# A minibinder against the tryptophan site of an IPExxxVDY family protein

A tryptophan on a surface helix was the landmark of this site, with a tyrosine one turn away and charged side chains around the rim. The target was an IPExxxVDY family protein from Acetobacteroides, and the binder was an 80-residue miniprotein. Every structure and outcome here came from computational prediction, not from experiment.

Target sequence: MGAKKPVSKSLQKVKLVEQPNHTLTLFAICTTENGYRLSWLLNSALSLNLQRQELNFEELPPVISKLDIFAEAQNNGAILLPNKLEPSKFITSKHKQFDYLLVLHQQLTDKDITLIESTLKKIPGIVATIQITELEKKIVEFVNLF

Starting binder: MIEKAEKLLELAKKKYPGLKQIKQIEDIIKQLKKHKGNLSIKRMKDFKDFFEAMVESLTDEEVKKVAREIIKDLEEKIAQ

The two are predicted to dock like this:
Amino acid sequence: MGAKKPVSKSLQKVKLVEQPNHTLTLFAICTTENGYRLSWLLNSALSLNLQRQELNFEELPPVISKLDIFAEAQNNGAILLPNKLEPSKFITSKHKQFDYLLVLHQQLTDKDITLIESTLKKIPGIVATIQITELEKKIVEFVNLF
Amino acid sequence: MIEKAEKLLELAKKKYPGLKQIKQIEDIIKQLKKHKGNLSIKRMKDFKDFFEAMVESLTDEEVKKVAREIIKDLEEKIAQ
């Protein structure tokens, strides 16, 4: 029962905005690599299709329009976000030491999470990675922009 | 450098038709054409790092040779 009438189109948009928290799995990545190189490595290691997103900064805060954000084209695709927005502003300040956040739009099993963490740790240039289990409001707000 | 990047794209499509990063090469070429080589230092370093990942990841020597030529061109521009 996924089909809804014309009003459901508006309701579907509200529904997506209201619910992304419950289906997100989040990894923080500490690396010396920039987004272009990291997205290459992640696409290979995790079979993702991350592509740089053209951001229209007239619709977004100016700080976001300068970011290199990589995402899959499909609805609820993976997103690679830089954690540092400005010299002293972070998406999550609890994890300032992490350079990127990898967002997966699904609740993964513990087995899948372990496999992804071990895969990430084997990628050259990744210094450390952790799963972020607390979904801070700022993280959710950023994900919902995409 | 645009000509070298287009050659690289054609070789990558031929030698690695399933490589997901081909779309990323296409994006880089689009940006090179849009700015006609007037890229910022930061963007040139970003592209250099991308092609370095390609050289480190792939095994075909013809593809790697062209990628190294692009890297050298970027290094020269960054040094200016």

The binder's helix 2 offered mostly polar side chains to the target's S39, N43, S44 and R52. Its helix 3 covered the target's W40 and Y36 and formed salt bridges with R37 and D68. Each trial was made on, and compared with, the best design up to that point, called the baseline.

## Helix 3 and the target's aromatic pair

Trial 1 combined R43Y and A53V. The binder's R43 had rested against the target's Y36 and paired with its D68, while A53 had touched the target's R37 and W40. The variant ranked far worse than the baseline and could not be placed reliably on the target. Tyrosine could not keep the salt bridge, and valine may have crowded the tryptophan, but the two effects could not be separated.

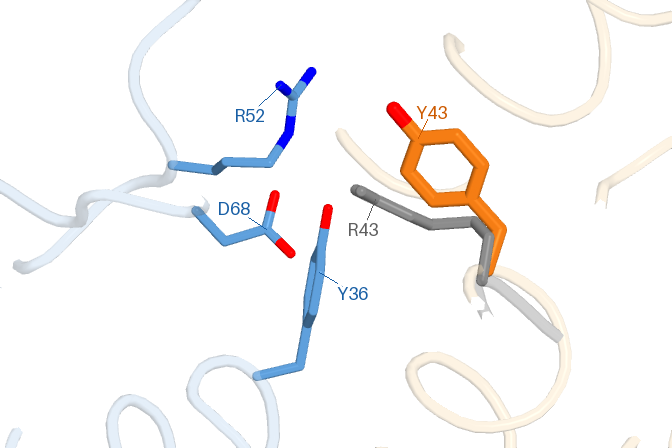
R43Y laid onto the earlier design's pose, with the old side chain gray, the new one orange and the target's Y36, R52 and D68 blue. These views use one predicted model apiece and draw its polar contacts as dashes; the description keeps to bonds found in a majority of the models.

Trial 2 made S57T at the end of helix 3, where the serine had touched the target's W40 and hydrogen-bonded to it. The predicted effect was positive, and S57T entered the baseline. Threonine kept the hydrogen bond, though not the packing. Elsewhere, the binder's Q21 reached the target's N43 and Q24 gained a backbone hydrogen bond to its Q51, while K20 left the target's S47 and D49 lost a backbone bond to its R37. The added methyl may have steadied the hydroxyl, but these scattered shifts gave no single explanation.

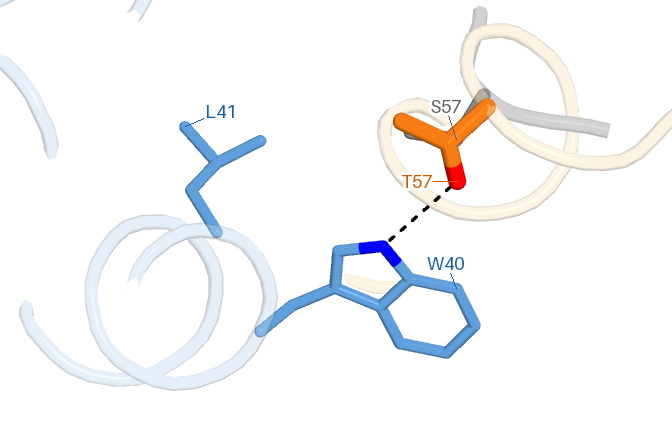
S57T beside the target's W40 and L41.

Trial 3 made T57I, replacing the threonine that hydrogen-bonded to the target's W40. It scored far below the baseline, and no dependable binding geometry emerged. Isoleucine is branched like threonine but is larger and has no hydroxyl, which suggested that the position needed a small hydrogen-bonding side chain.

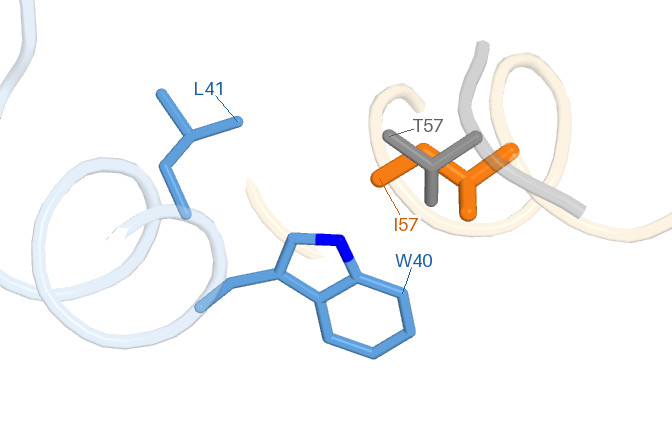
T57I beside the target's W40 and L41.

In trial 4, E56Q changed the glutamate that formed a salt bridge with the target's R37. The predicted effect was strongly negative. Glutamine still reached the arginine, now through a hydrogen bond. Because the two side chains are nearly the same shape, the loss of negative charge was the likely cause.

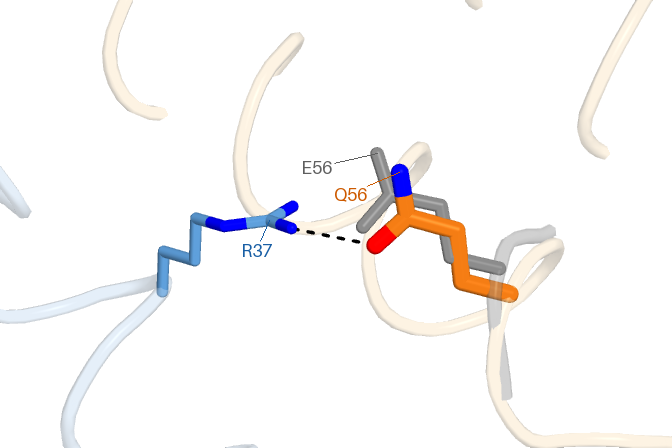
E56Q with the target's R37.

Trial 5 introduced F50R where the phenylalanine had lain against both Y36 and W40 of the target. The design ranked far worse, and its position on the target became uncertain. A flexible, charged side chain was probably a poor substitute for a ring that fitted against two aromatic residues and shielded them from water.

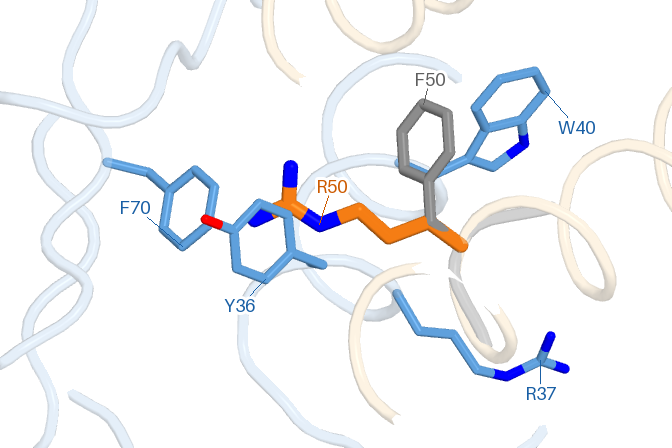
F50R laid onto the earlier design's pose, among the target's Y36, R37, W40 and F70.

Trial 6 paired E56A with T57Y, altering the binder's salt bridge to the target's R37 and its hydrogen bond to W40. Together they were predicted to be very harmful, and the complex had no reliable arrangement. Neither substitution could be blamed alone, although losing the charge at 56 and enlarging 57 each echoed an earlier setback.

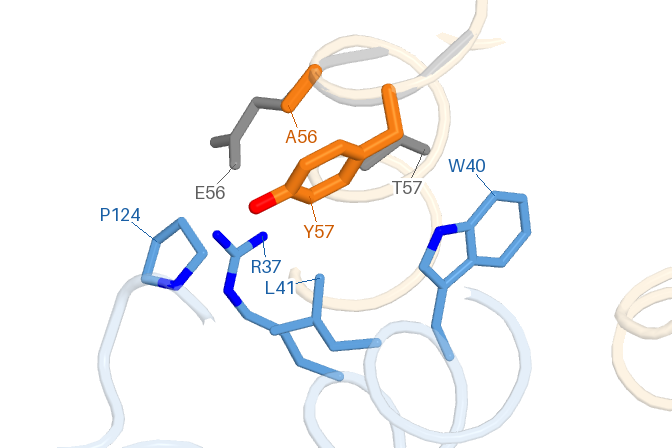
T57Y and E56A laid onto the earlier design's pose, near the target's R37, W40, L41 and P124.

Trial 7 brought in F47P and L58E. The binder's F47 had contacted the target's Y36, and L58, in the loop after helix 3, had leaned on its W40. This variant scored far below the baseline, with no trustworthy placement. Proline may have disrupted the helix, and glutamate would have put a charge at a nonpolar contact. Either could have been enough.

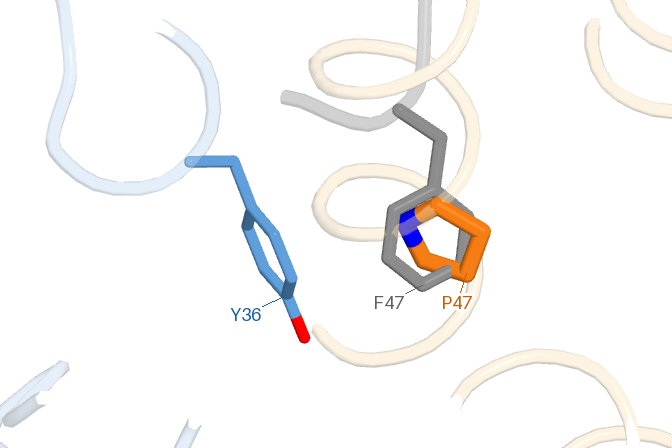
F47P with the target's Y36.

Trial 8 tested D49Y, at an aspartate that hydrogen-bonded to the target's N34 and lay against its R37. The substitution was predicted to be harmless but brought no gain, so it was not kept. Tyrosine packed against both residues without the hydrogen bond, and the binder's K20 regained its bond to the backbone of the target's S47. This edge position seemed to have room for a very different side chain.

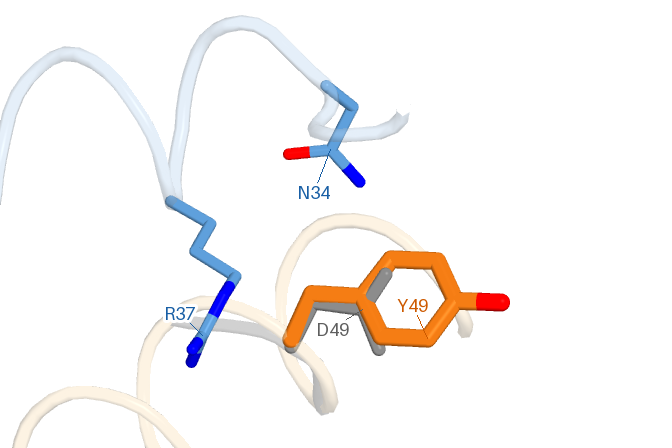
D49Y beside the target's N34 and R37.

## The side chains lining Y36 and W40

Trial 9 made Q31E in helix 2, where the glutamine had hydrogen-bonded to the target's Y36 and rested on its R52. It ranked worse than the baseline. The glutamate only grazed Y36 and formed no salt bridge with R52, and the binder's Q24 lost its backbone bond to the target's Q51. The neutral amide, which can donate a hydrogen bond as well as accept one, apparently suited this spot better despite the nearby arginine.

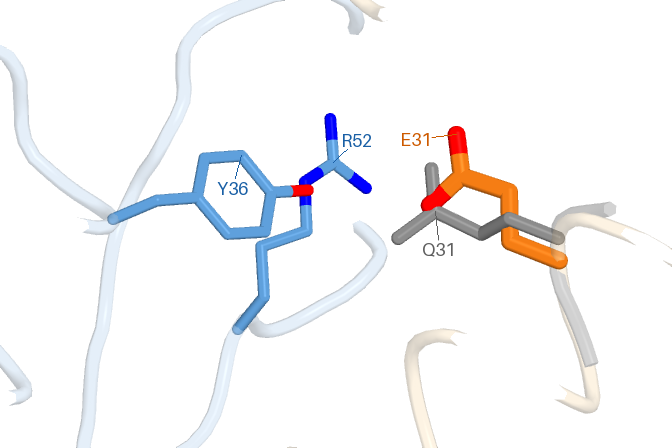
Q31E with the target's Y36 and R52.

In trial 10, A53S added a hydroxyl to the alanine that sat against the target's R37 and W40. The predicted effect was strongly negative, leaving no credible model of the contacts. Serine is more polar and less favorable in a helix, and either property could have mattered. The valine of trial 1 was also consistent with a preference for alanine, though it had not been tested alone.

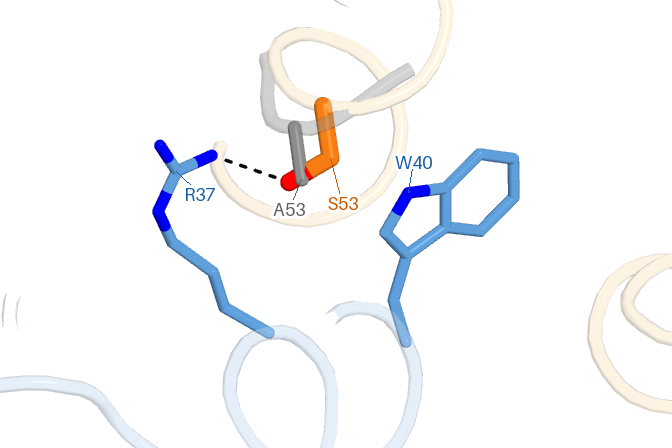
A53S beside the target's R37 and W40.

Trial 11 made Q21I. This binder glutamine had hydrogen-bonded to the target's S44 and the backbone of W40, and had packed against W40 and N43. The variant scored far below the baseline and could not be positioned with confidence. An isoleucine side chain cannot make those hydrogen bonds, which had probably helped align helix 2 with the target's helix.

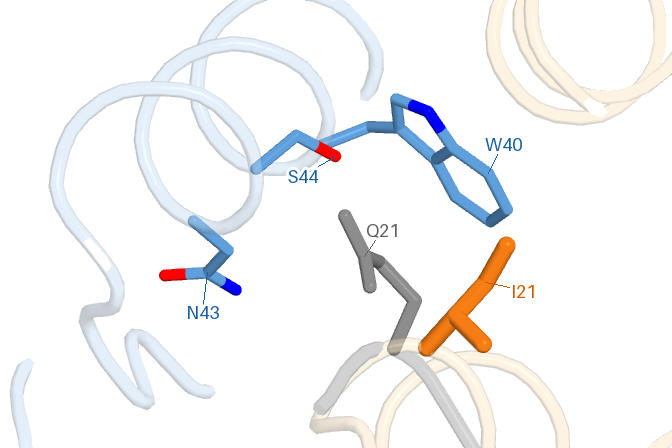
Q21I laid onto the earlier design's pose, near the target's W40, N43 and S44.

Trial 12 made M54A, shortening a methionine that lay against the target's W40. It ranked far better, and M54A joined S57T in the baseline. Alanine still touched the tryptophan, the binder's I28 came into contact with the target's Y36, and Q21 gave up its contact with the target's N43. Methionine may have been too bulky here, so that trimming it let the helices settle more closely around the aromatic pair.

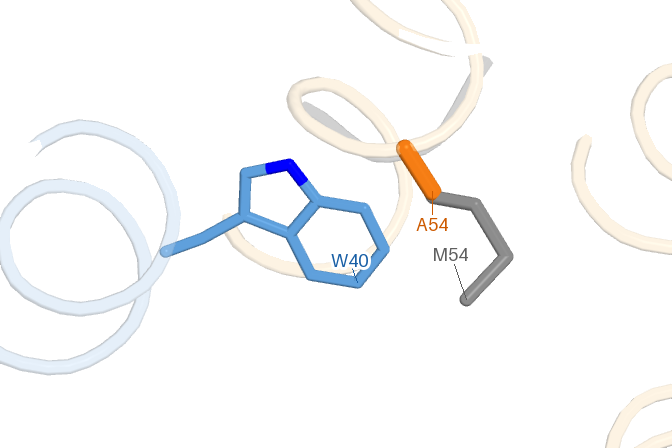
M54A with the target's W40.

## The charged rim

Trial 13 combined K34L and E52M. The binder's K34 had made no consistent contact with the target, and E52 had only brushed the target's R37. The pair scored about level with the baseline and was not carried forward. Leucine found no steady partner, and methionine stayed at the fringe of R37, so the added nonpolar surface apparently had little to cover.

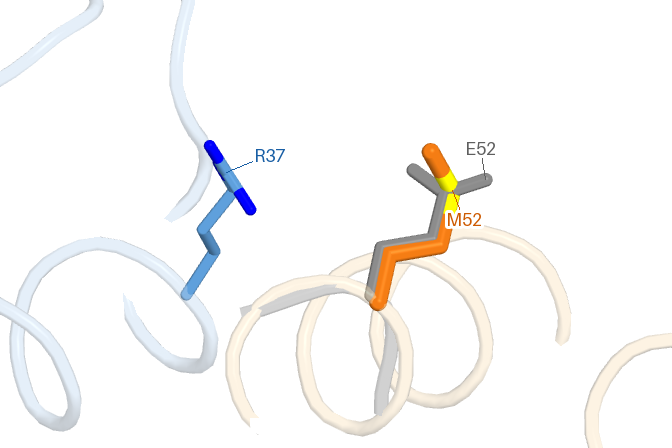
E52M near the target's R37.

Trial 14 combined K34R and D49G. The binder's K34 still lacked a regular partner, while D49 hydrogen-bonded to the target's N34, touched its R37 and lay near the like charge of its E33. The pair was predicted to be helpful, and both substitutions entered the baseline.

The new R34 formed a salt bridge with the target's E54, although it also approached the positive R52. G49 made only glancing contact with the target's N34 and R37. The binder's K45 gained a backbone hydrogen bond to the target's N34 as D46 lost its own bond to that residue, and A53 reached the target's L41. The gain could have come from the new salt bridge, from relief of repulsion near E33, or from both.

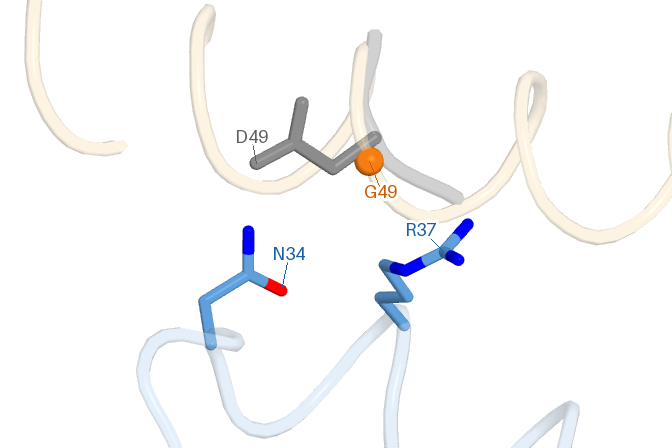
D49G beside the target's N34 and R37.

Trial 15 made D46S, at an aspartate that packed against the target's N34 and Y36 and sat close to the like-charged D68. The design scored below the baseline. Serine kept the packing and removed the apparent repulsion, but the binder's K42 lost its salt bridge to the target's D68. The aspartate may have helped organize the binder's own K42 and R43, about a helical turn away.

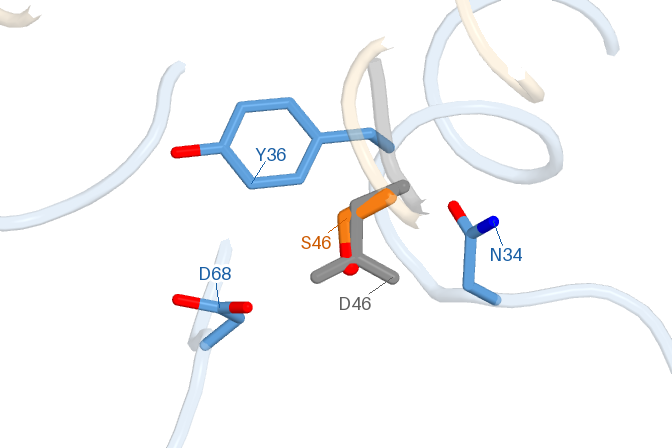
D46S among the target's N34, Y36 and D68.

Trial 16 tried D46E on the same aspartate, beside the target's N34, Y36 and D68. The predicted effect was neutral, and D46 stayed. Glutamate kept the packing and remained near D68. The binder's R43 gained a hydrogen bond to the target's Y36, while K42 lost its salt bridge and K45 its backbone bond. Since that salt bridge disappeared with both serine and glutamate, its loss alone did not explain trial 15. A preference for negative charge at 46 fitted both outcomes.

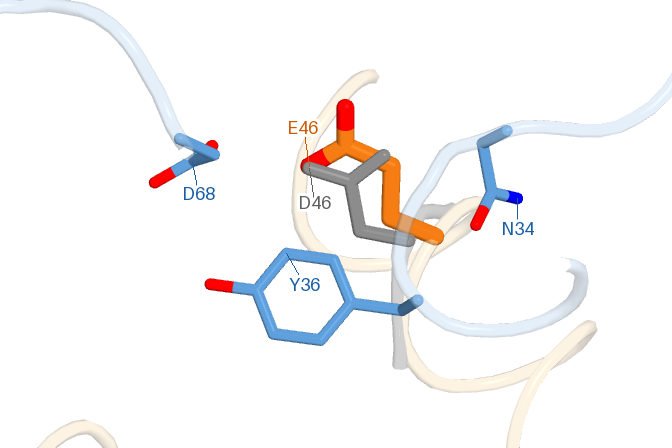
D46E among the target's N34, Y36 and D68.

## The interface as a whole

The best design was that of trial 14, carrying K34R, D49G, M54A and S57T. It ranked far better than the starting binder, and its interface was predicted with confidence.

Final binder: MIEKAEKLLELAKKKYPGLKQIKQIEDIIKQLKRHKGNLSIKRMKDFKGFFEAAVETLTDEEVKKVAREIIKDLEEKIAQ

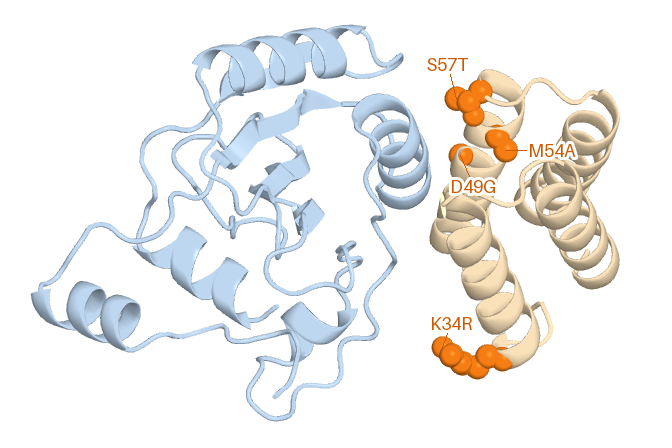
The whole final complex, with the target pale blue, the binder pale orange and the side chains that differ from the start as orange spheres.

The predictions favored a close, largely nonpolar fit around the target's Y36 and W40. The binder's F50 spanned both rings, with alanines at 53 and 54 and a small hydroxyl-bearing residue at 57, preferably threonine. I28, F47 and L58 completed that surface, though none was tested alone. Around it, the predictions favored glutamines at binder positions 21 and 31, a glutamate at 56 facing the target's R37, and an acidic residue at 46. The binder's Q24, D27, K42 and R43 also made polar contacts whose separate contributions remained unknown.

Binder positions 34, 49 and 52 appeared the most tolerant, and arginine at 34 together with glycine at 49 was the preferred combination tried. The changes to avoid were a charge at 50, a hydroxyl at 53, large side chains at 54 or 57, loss of the amide at 21 or 31, and loss of the negative charge at 46 or 56.